Biochemist: What is the target, and where does the binder sit?

Structural biologist: It is the bacterial copper chaperone PCu(A)C. A helical minibinder of 79 residues lays its first two helices against a patch of strands, which offers hydrophobic side chains and exposed backbone. All structures and binding changes here are computed predictions, not observations.

Biochemist: The target sequence is MTPGRRRRTVGRGTVGLALVLLLGGCVYYPTVGDLGGVRLLPERGRVVRNGDGALFFVDITSTGKSKDVLVRAETPIAKRAQILSPSGEPLARLQIPGTSFVRLHPGGERVVLLDLTRELKAGEVVIVTLFFEKSGAIGVVSAVE

The starting binder is SRSEKLEKVLENLENIPEQIKGFSEKQKKNIAKQYVKLLIENHPELIEDFKKFVKENPQPDKDMEKLYKEMVKEMDKQQ

Predicted structure:
């Protein structure tokens, strides 16, 4: 494990910031694999306009040993969201294996956003919330393309 | 052009508190962290401008002010 080491080269008046960094260095240690072994990091969310709706893509890194399952997505910019297989068929459940990298992308699994609640403009940022069976809800900052 | 880019970033941020209303504090901090990472990756030149804006322009909307301050804290961690 490599903790993020931040260097201070600023002059006077940085005492408060140094205290924050010292406290922010704490590492959570589970006592015995009681925490389920799931740790997900969704990154690089993006929303691409598609006809009357949109498609949502994201990279999901799993660093835990246990699998999780993506079961639903929601966003204020659409009334409905549906997980799709690579062929475009509805998926009820998308497996996220332990110690894996799962990419939702145009040629693969993805989320279709239906019945948009407003016009989407390129360059804006929206939140898409993913619901996992074990991790619960994780909001994803997503750029509109 | 730098001023225009910062203005667009701020405009995009105006909609975020409503979208994350009801999120836990941990979830809101994660959103701020993600947004900061996005800014550093795409517009690293705006980081100091954003910090200056937040310092000089306290927001009357408490949710917006909290988001901005959390983003500044996250920016300082990555410096």
């Amino acid at each position: 494990m490599t903790p993020g080491r931040r260097r201070r080269t600023v002059g006077r008046g940085t005492v408060g910031l140094a205290l924050v960094l010292l406290l922010g260095g704490c590492v959570y240690y589970p006592t015995v694999g009681d925490l389920g072994g799931v740790r997900l990091l969704p990154e690089r969310g993006r929303v691409v306009r598609n006809g009357d709706g949109a498609l949502f893509f994201v990279d999901i890194t799993s660093t835990g040993k246990s699998k999780d399952v993506l079961v639903r997505a929601e966003t204020p910019i659409a009334k409905r969201a549906q997980i799709l297989s690579p062929s475009g068929e509805p998926l009820a459940r998308l497996q996220i294996p332990g110690t894996s990298f799962v990419r939702l992308h145009p040629g693969g699994e993805r989320v279709v956003l239906l019945d948009l609640t407003r016009e989407l403009k390129a360059g804006e940022v929206v939140i898409v919330t993913l619901f996992f069976e074990k991790s619960g809800a994780i909001g994803v900052v997503s750029a509109v393309e | 052009s730098r001023s225009e880019k910062l203005e667009k970033v701020l405009e995009n941020l105006e909609n975020i508190p409503e979208q994350i209303k009801g999120f836990s504090e941990k979830q809101k901090k994660n959103i701020a962290k993600q947004y900061v990472k996005l800014l550093i990756e795409n517009h690293p030149e705006l980081i100091e401008d954003f910090k200056k804006f937040v310092k000089e322009n306290p927001q009357p909307d408490k949710d917006m002010e909290k988001l901005y301050k959390e983003m500044v804290k996250e920016m300082d961690k990555q410096q």

What about swapping the binder's glutamate 11 to asparagine and glutamate 14 to glutamine?

Structural biologist: Neither glutamate steadily touches the target. Predicted affinity is much lower, and no reliable pose emerges. The contacts don't explain why.

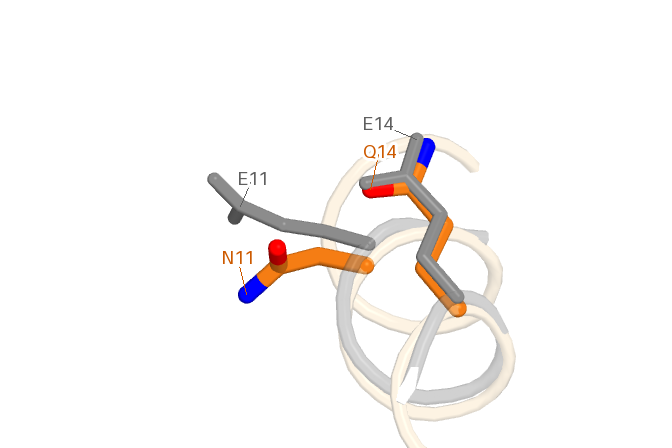
Glutamate 11 to asparagine and glutamate 14 to glutamine, old side chains gray and new orange, with no target residues (otherwise blue) close enough to draw. Here and below, any dashes link polar atoms that lie close in one sampled model; the text follows the consensus of the predictions, so the two can differ.

Biochemist: Isoleucine 16 to phenylalanine, with lysine 37 to arginine?

Structural biologist: Ile16, on the first helix, rests against target Ile127. Lys37, on the second, forms a salt bridge with target Glu43 but lies near target Arg44. This variant is expected to be a much stronger binder and becomes the parent sequence. In a shifted pose, Phe16 spans target Val125 and Ile127, while Arg37 keeps the bridge without that like-charge encounter. Binder Asn12 and Leu38 also gain contacts with Val125. Broader hydrophobic cover or less repulsion could be responsible.

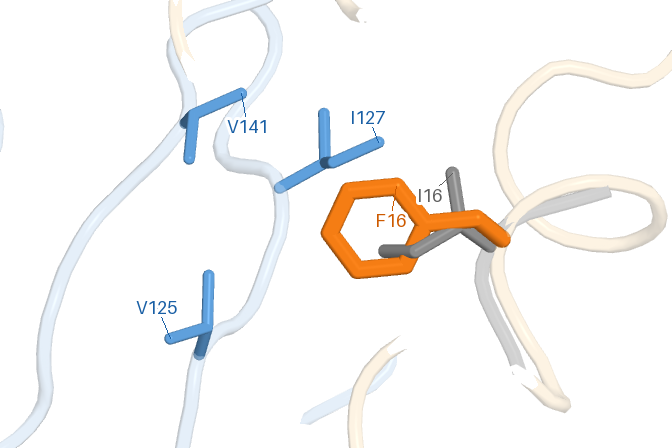
Isoleucine 16 to phenylalanine, with target Val125, Ile127 and Val141.

Biochemist: Asparagine 12 to leucine and isoleucine 31 to alanine?

Structural biologist: Asn12 hydrogen-bonds to the target backbone at Gly123 and Val125, and Ile31 covers target Ile127, Gly139 and Val141. Predicted affinity decreases sharply. Both replacements only graze the surface. Leucine's side chain cannot hydrogen-bond and alanine fills less space, so either could hurt.

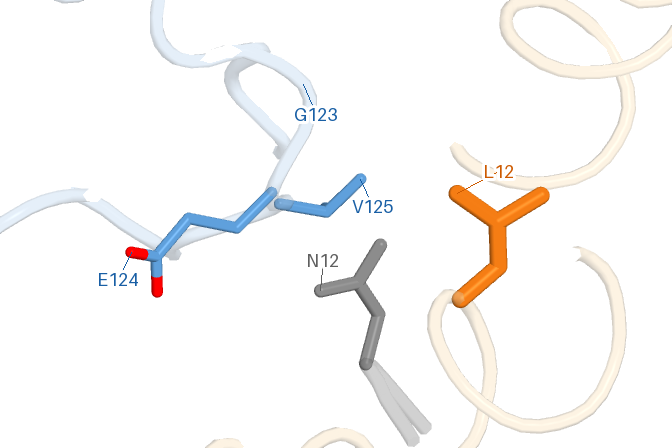
Asparagine 12 to leucine, with target Gly123, Glu124 and Val125.

Biochemist: How about glutamate 14 to tryptophan and proline 60 to methionine?

Structural biologist: Neither original has a lasting target contact. The modelled interaction gets much weaker. The replacements make none either; perhaps the proline shapes its loop.

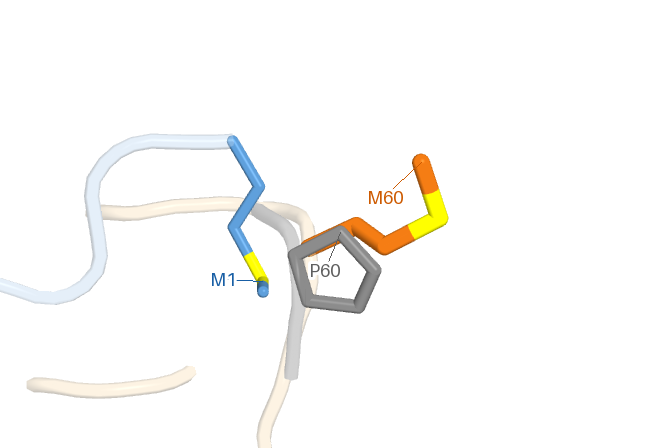
Proline 60 to methionine, with target Met1.

Biochemist: Glutamate 14 to glutamine, glutamine 34 to arginine and arginine 37 to histidine?

Structural biologist: Glu14 lies outside the interface, Gln34 hydrogen-bonds to the target backbone at Gly139 and Val141, and Arg37 pairs with target Glu43. Predicted affinity is far lower, with no dependable placement. Arginine may fit the backbone site poorly, and mostly neutral histidine is a poor salt-bridge partner.

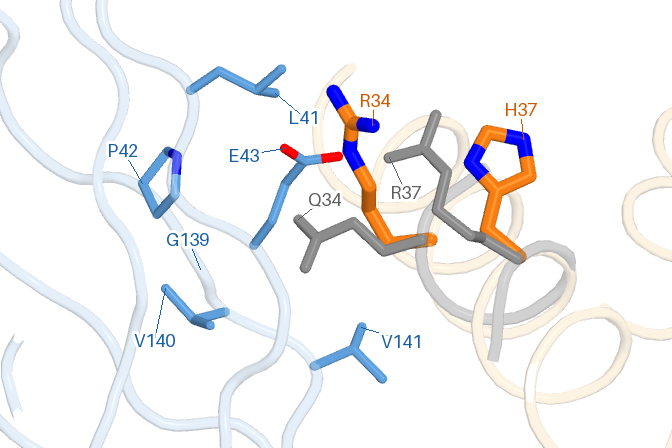
Glutamine 34 to arginine and arginine 37 to histidine, with target Glu43, Gly139 and Val141.

Biochemist: And leucine 10 to aspartate with serine 24 to phenylalanine?

Structural biologist: Neither holds on to the target. The swaps are expected to reduce affinity greatly, and the pose becomes uncertain. Replacing a helical leucine with a charge might disturb the binder's own fold.

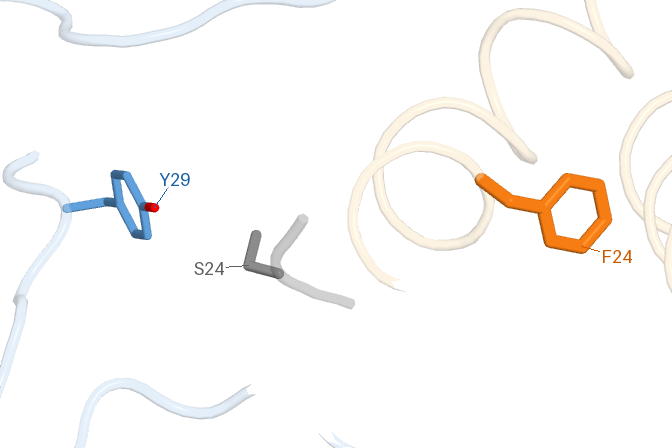
Serine 24 to phenylalanine, with target Tyr29.

Biochemist: Lysine 8 to asparagine, asparagine 12 to leucine and tyrosine 35 to aspartate?

Structural biologist: Lys8 brushes target Gly123, Asn12 makes its backbone bonds, and Tyr35 lies against target Val125 and Val141. The variant is expected to be a far weaker binder. It has no convincing pose, plausibly because it removes hydrogen bonds and puts a charge beside valines.

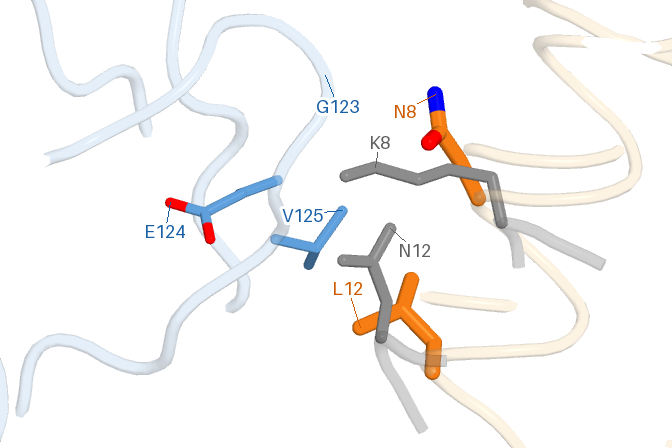
Asparagine 12 to leucine and lysine 8 to asparagine, with target Gly123, Glu124 and Val125.

Biochemist: What of asparagine 12 to threonine, glutamate 14 to lysine and glutamine 59 to phenylalanine?

Structural biologist: Only Asn12 engages the target, from Gly123 to Val125. Predicted affinity decreases. Thr12 still touches Val125 but makes neither backbone bond, suggesting that its short hydroxyl side chain cannot stand in for the amide.

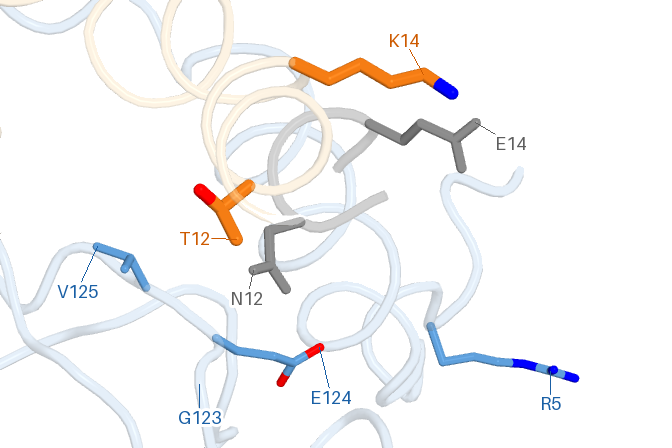
Asparagine 12 to threonine and glutamate 14 to lysine, with target Arg5, Gly123 and Val125.

Biochemist: Glutamine 27 to phenylalanine and aspartate 63 to methionine?

Structural biologist: Gln27, early in the second helix, hydrogen-bonds to the backbone of target Ala137; Asp63 has no steady partner on the target. The modelled interaction gets much weaker. Phe27 meets target Tyr29 instead, and despite new contacts elsewhere, the binder loses Gln34's backbone bonds and Arg37's salt bridge. Gln27 may help keep this helix aligned.

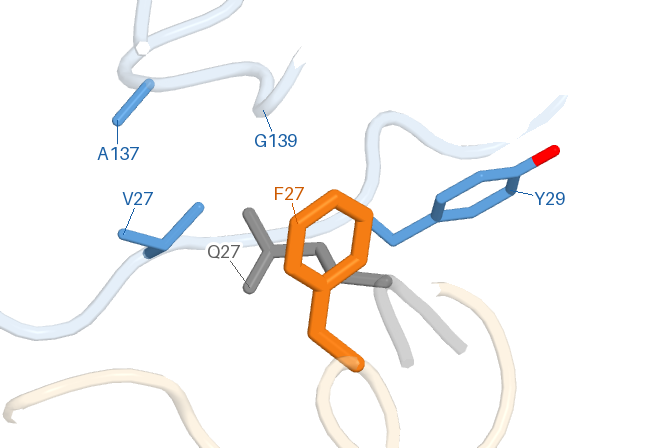
Glutamine 27 to phenylalanine, with target Tyr29 and Ala137.

Biochemist: Lysine 8 to glycine and lysine 26 to arginine?

Structural biologist: Lys8 skims target Gly123, and Lys26 makes no regular contact. Predicted affinity is much lower. Gly8 grazes target Glu124, while binder Asn12, Phe16 and Gln19 each lose some packing. Flexible glycine may loosen the first helix.

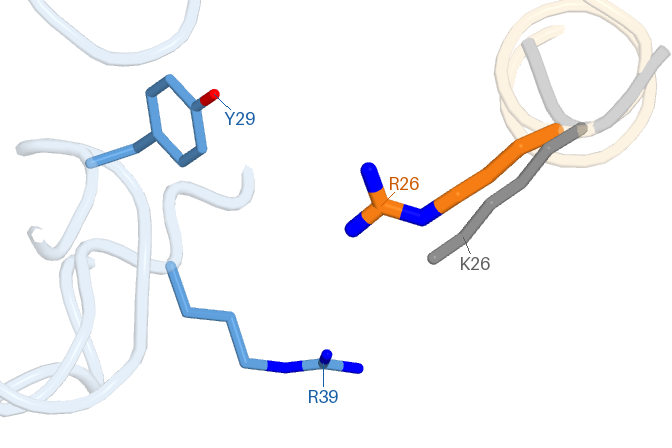
Lysine 26 to arginine, with target Tyr29 and Arg39.

Biochemist: How do glutamate 7 to proline and leucine 38 to phenylalanine fare?

Structural biologist: Glu7 is off the interface, and Leu38 leans on target Val125. The pair is expected to reduce affinity substantially. Phe38 reaches target Ala143 as well, but binder Asn12 loses its packing against Val125. Proline, lacking a backbone amide hydrogen, may distort the first helix.

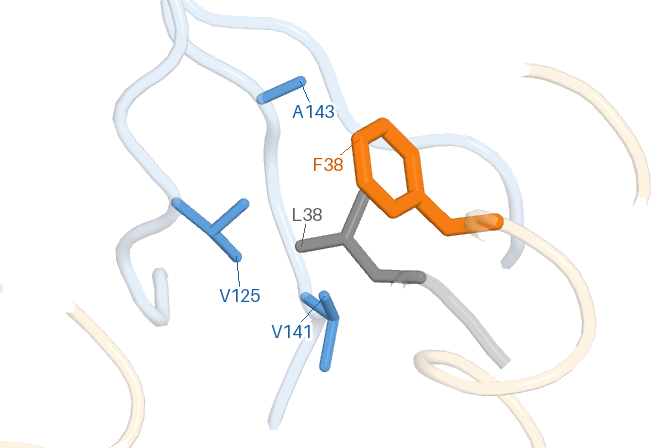
Leucine 38 to phenylalanine, with target Val125, Val141 and Ala143.

Biochemist: Glutamate 7 to phenylalanine and arginine 37 to lysine?

Structural biologist: Only Arg37 has a target partner, Glu43. Predicted affinity decreases steeply, leaving no trustworthy pose. Arginine may suit this spot better, but lysine forms the bridge in the starting binder, so Phe7 could also be responsible.

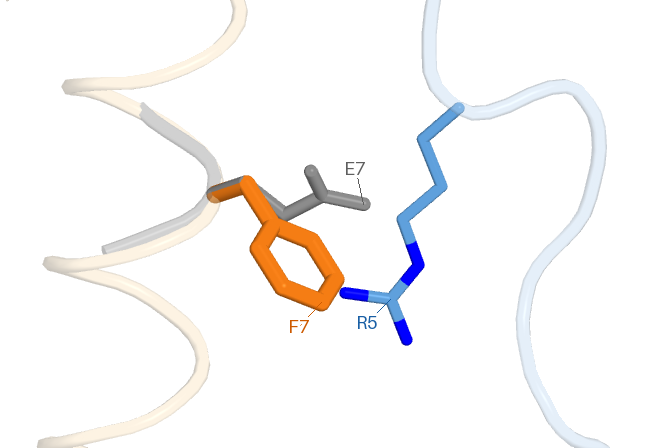
Glutamate 7 to phenylalanine, with target Arg5.

Biochemist: Asparagine 12 to lysine, glutamine 19 to asparagine and lysine 21 to arginine?

Structural biologist: Asn12 bonds to target Gly123 and Val125. Gln19 touches target Pro76 and Ile127, bonding to the latter's backbone, while Lys21 is unengaged. The modelled interaction gets far weaker. The binder sits differently, with Lys12 against Val125 and Asn19 against Ile127. Neither keeps its backbone bonding, a likely cost.

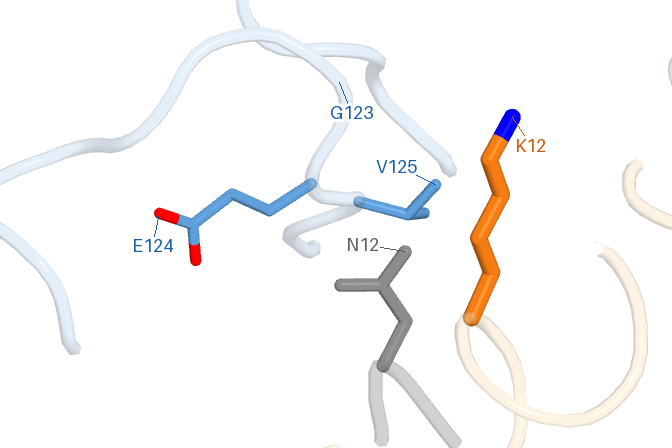
Asparagine 12 to lysine, with target Gly123, Glu124 and Val125.

Biochemist: And asparagine 12 to lysine with aspartate 63 to serine and glutamine 78 to aspartate?

Structural biologist: Asn12 has those backbone bonds; the other two, on the fourth helix, lack steady target contacts. Predicted affinity is much lower. In a different pose, Lys12 lies near target Arg118, possibly adding repulsion to the loss of hydrogen bonds.

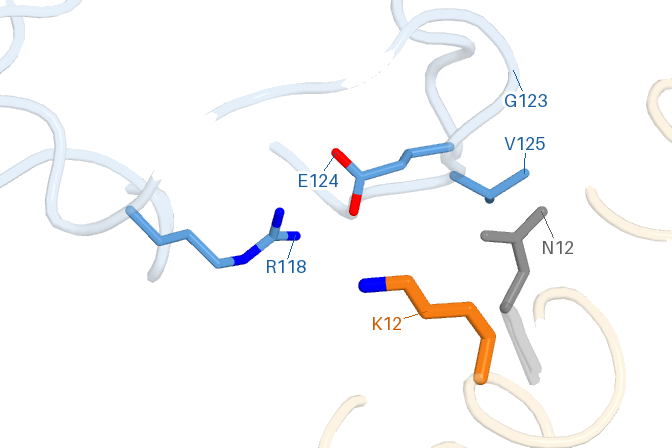
Asparagine 12 to lysine, with target Arg118, Gly123 and Val125.

Biochemist: Glutamine 34 to arginine, glutamine 59 to phenylalanine and methionine 64 to phenylalanine?

Structural biologist: Only Gln34 meets the target, at Gly139 and Val141. This is expected to be a much weaker binder. Arg34 keeps the Gly139 bond but loses the one to Val141, and binder Ile31 slips off Gly139. Glutamine's amide both donates and accepts hydrogen bonds, whereas arginine's side chain only donates, which may be part of the explanation.

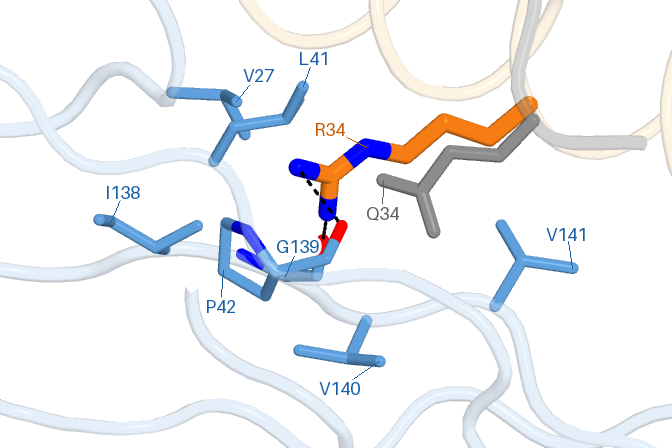
Glutamine 34 to arginine, with target Gly139, Val140 and Val141.

Biochemist: What about glutamate 14 to glutamine, isoleucine 20 to threonine and proline 58 to glutamate?

Structural biologist: Ile20 lightly touches target Ile127, and the others have no steady contact. Predicted affinity increases, and this variant becomes the parent sequence. The new residues are just as peripheral, but the pose shifts: binder Phe23 moves from target Gly139 to Ile127, Phe16 leaves Ile127, and Leu38 leaves target Val125. These contacts don't clearly explain the gain, and no single swap can be credited. Gln14 is evidently tolerated here, which points toward its companion swaps in the earlier losses.

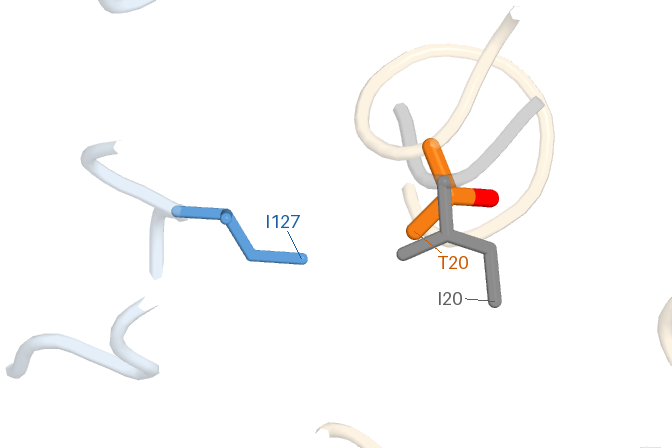
Isoleucine 20 to threonine, with target Ile127.

Biochemist: Asparagine 15 to histidine and glutamine 19 to serine?

Structural biologist: Asn15 now bonds to the target backbone at Val125, and Gln19 at Ile127. Predicted affinity is essentially unchanged, so the parent sequence stays. His15 brushes target Arg118 and Ser19 rests on Ile127, with both bonds gone. Binder Phe23 returns to target Gly139 and Leu38 to Val125, which may compensate.

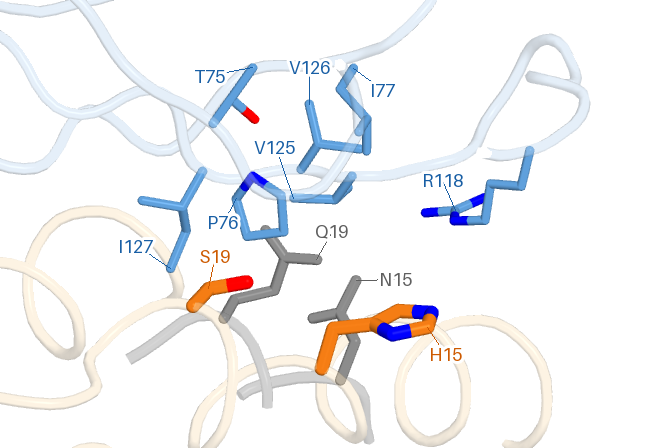
Glutamine 19 to serine and asparagine 15 to histidine, with target Pro76, Arg118, Val125 and Ile127.

Biochemist: Which design comes out best overall?

Structural biologist: The one carrying Gln14, Phe16, Thr20, Arg37 and Glu58. Its predicted affinity is far higher than the starting binder's, and its interface is modelled with confidence.

Its sequence is SRSEKLEKVLENLQNFPEQTKGFSEKQKKNIAKQYVRLLIENHPELIEDFKKFVKENEQPDKDMEKLYKEMVKEMDKQQ

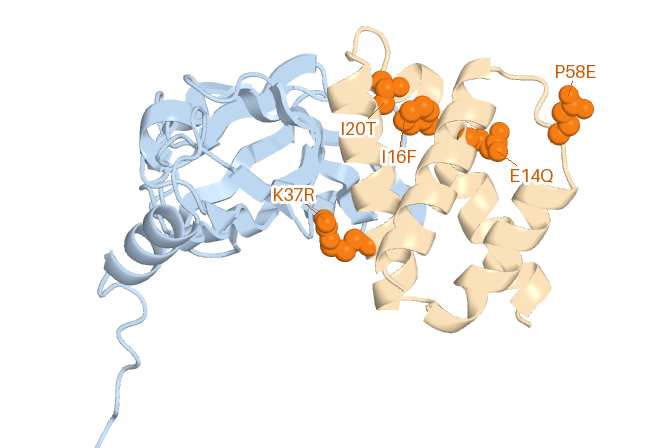
The final complex, target pale blue and binder pale orange, with side chains that differ from the start as orange spheres.

Biochemist: So what does this target want from a binder?

Structural biologist: The predictions favor amide side chains that reach its exposed backbone: binder Asn12 at target Gly123 and Val125, Gln27 at Ala137, and Gln34 at Gly139 and Val141. The bonds from binder Asn15 and Gln19 appear more dispensable. Target Ile127 and Val141 suit hydrophobic cover, supplied by binder Phe23, Ile31 and Tyr35, and target Glu43 suits a positive partner. Arg37 fills that role and is favored together with Phe16, though that ring is not a main contact in the final pose.

The predictions disfavor variants that replace the amides at binder positions 12, 27 or 34, shrink Ile31, put an acid at 10 or 35, or bring proline or glycine into the first helix. Each of those swaps comes with others, so the individual lessons remain inferences, and even positions away from the interface cannot be assumed free to change.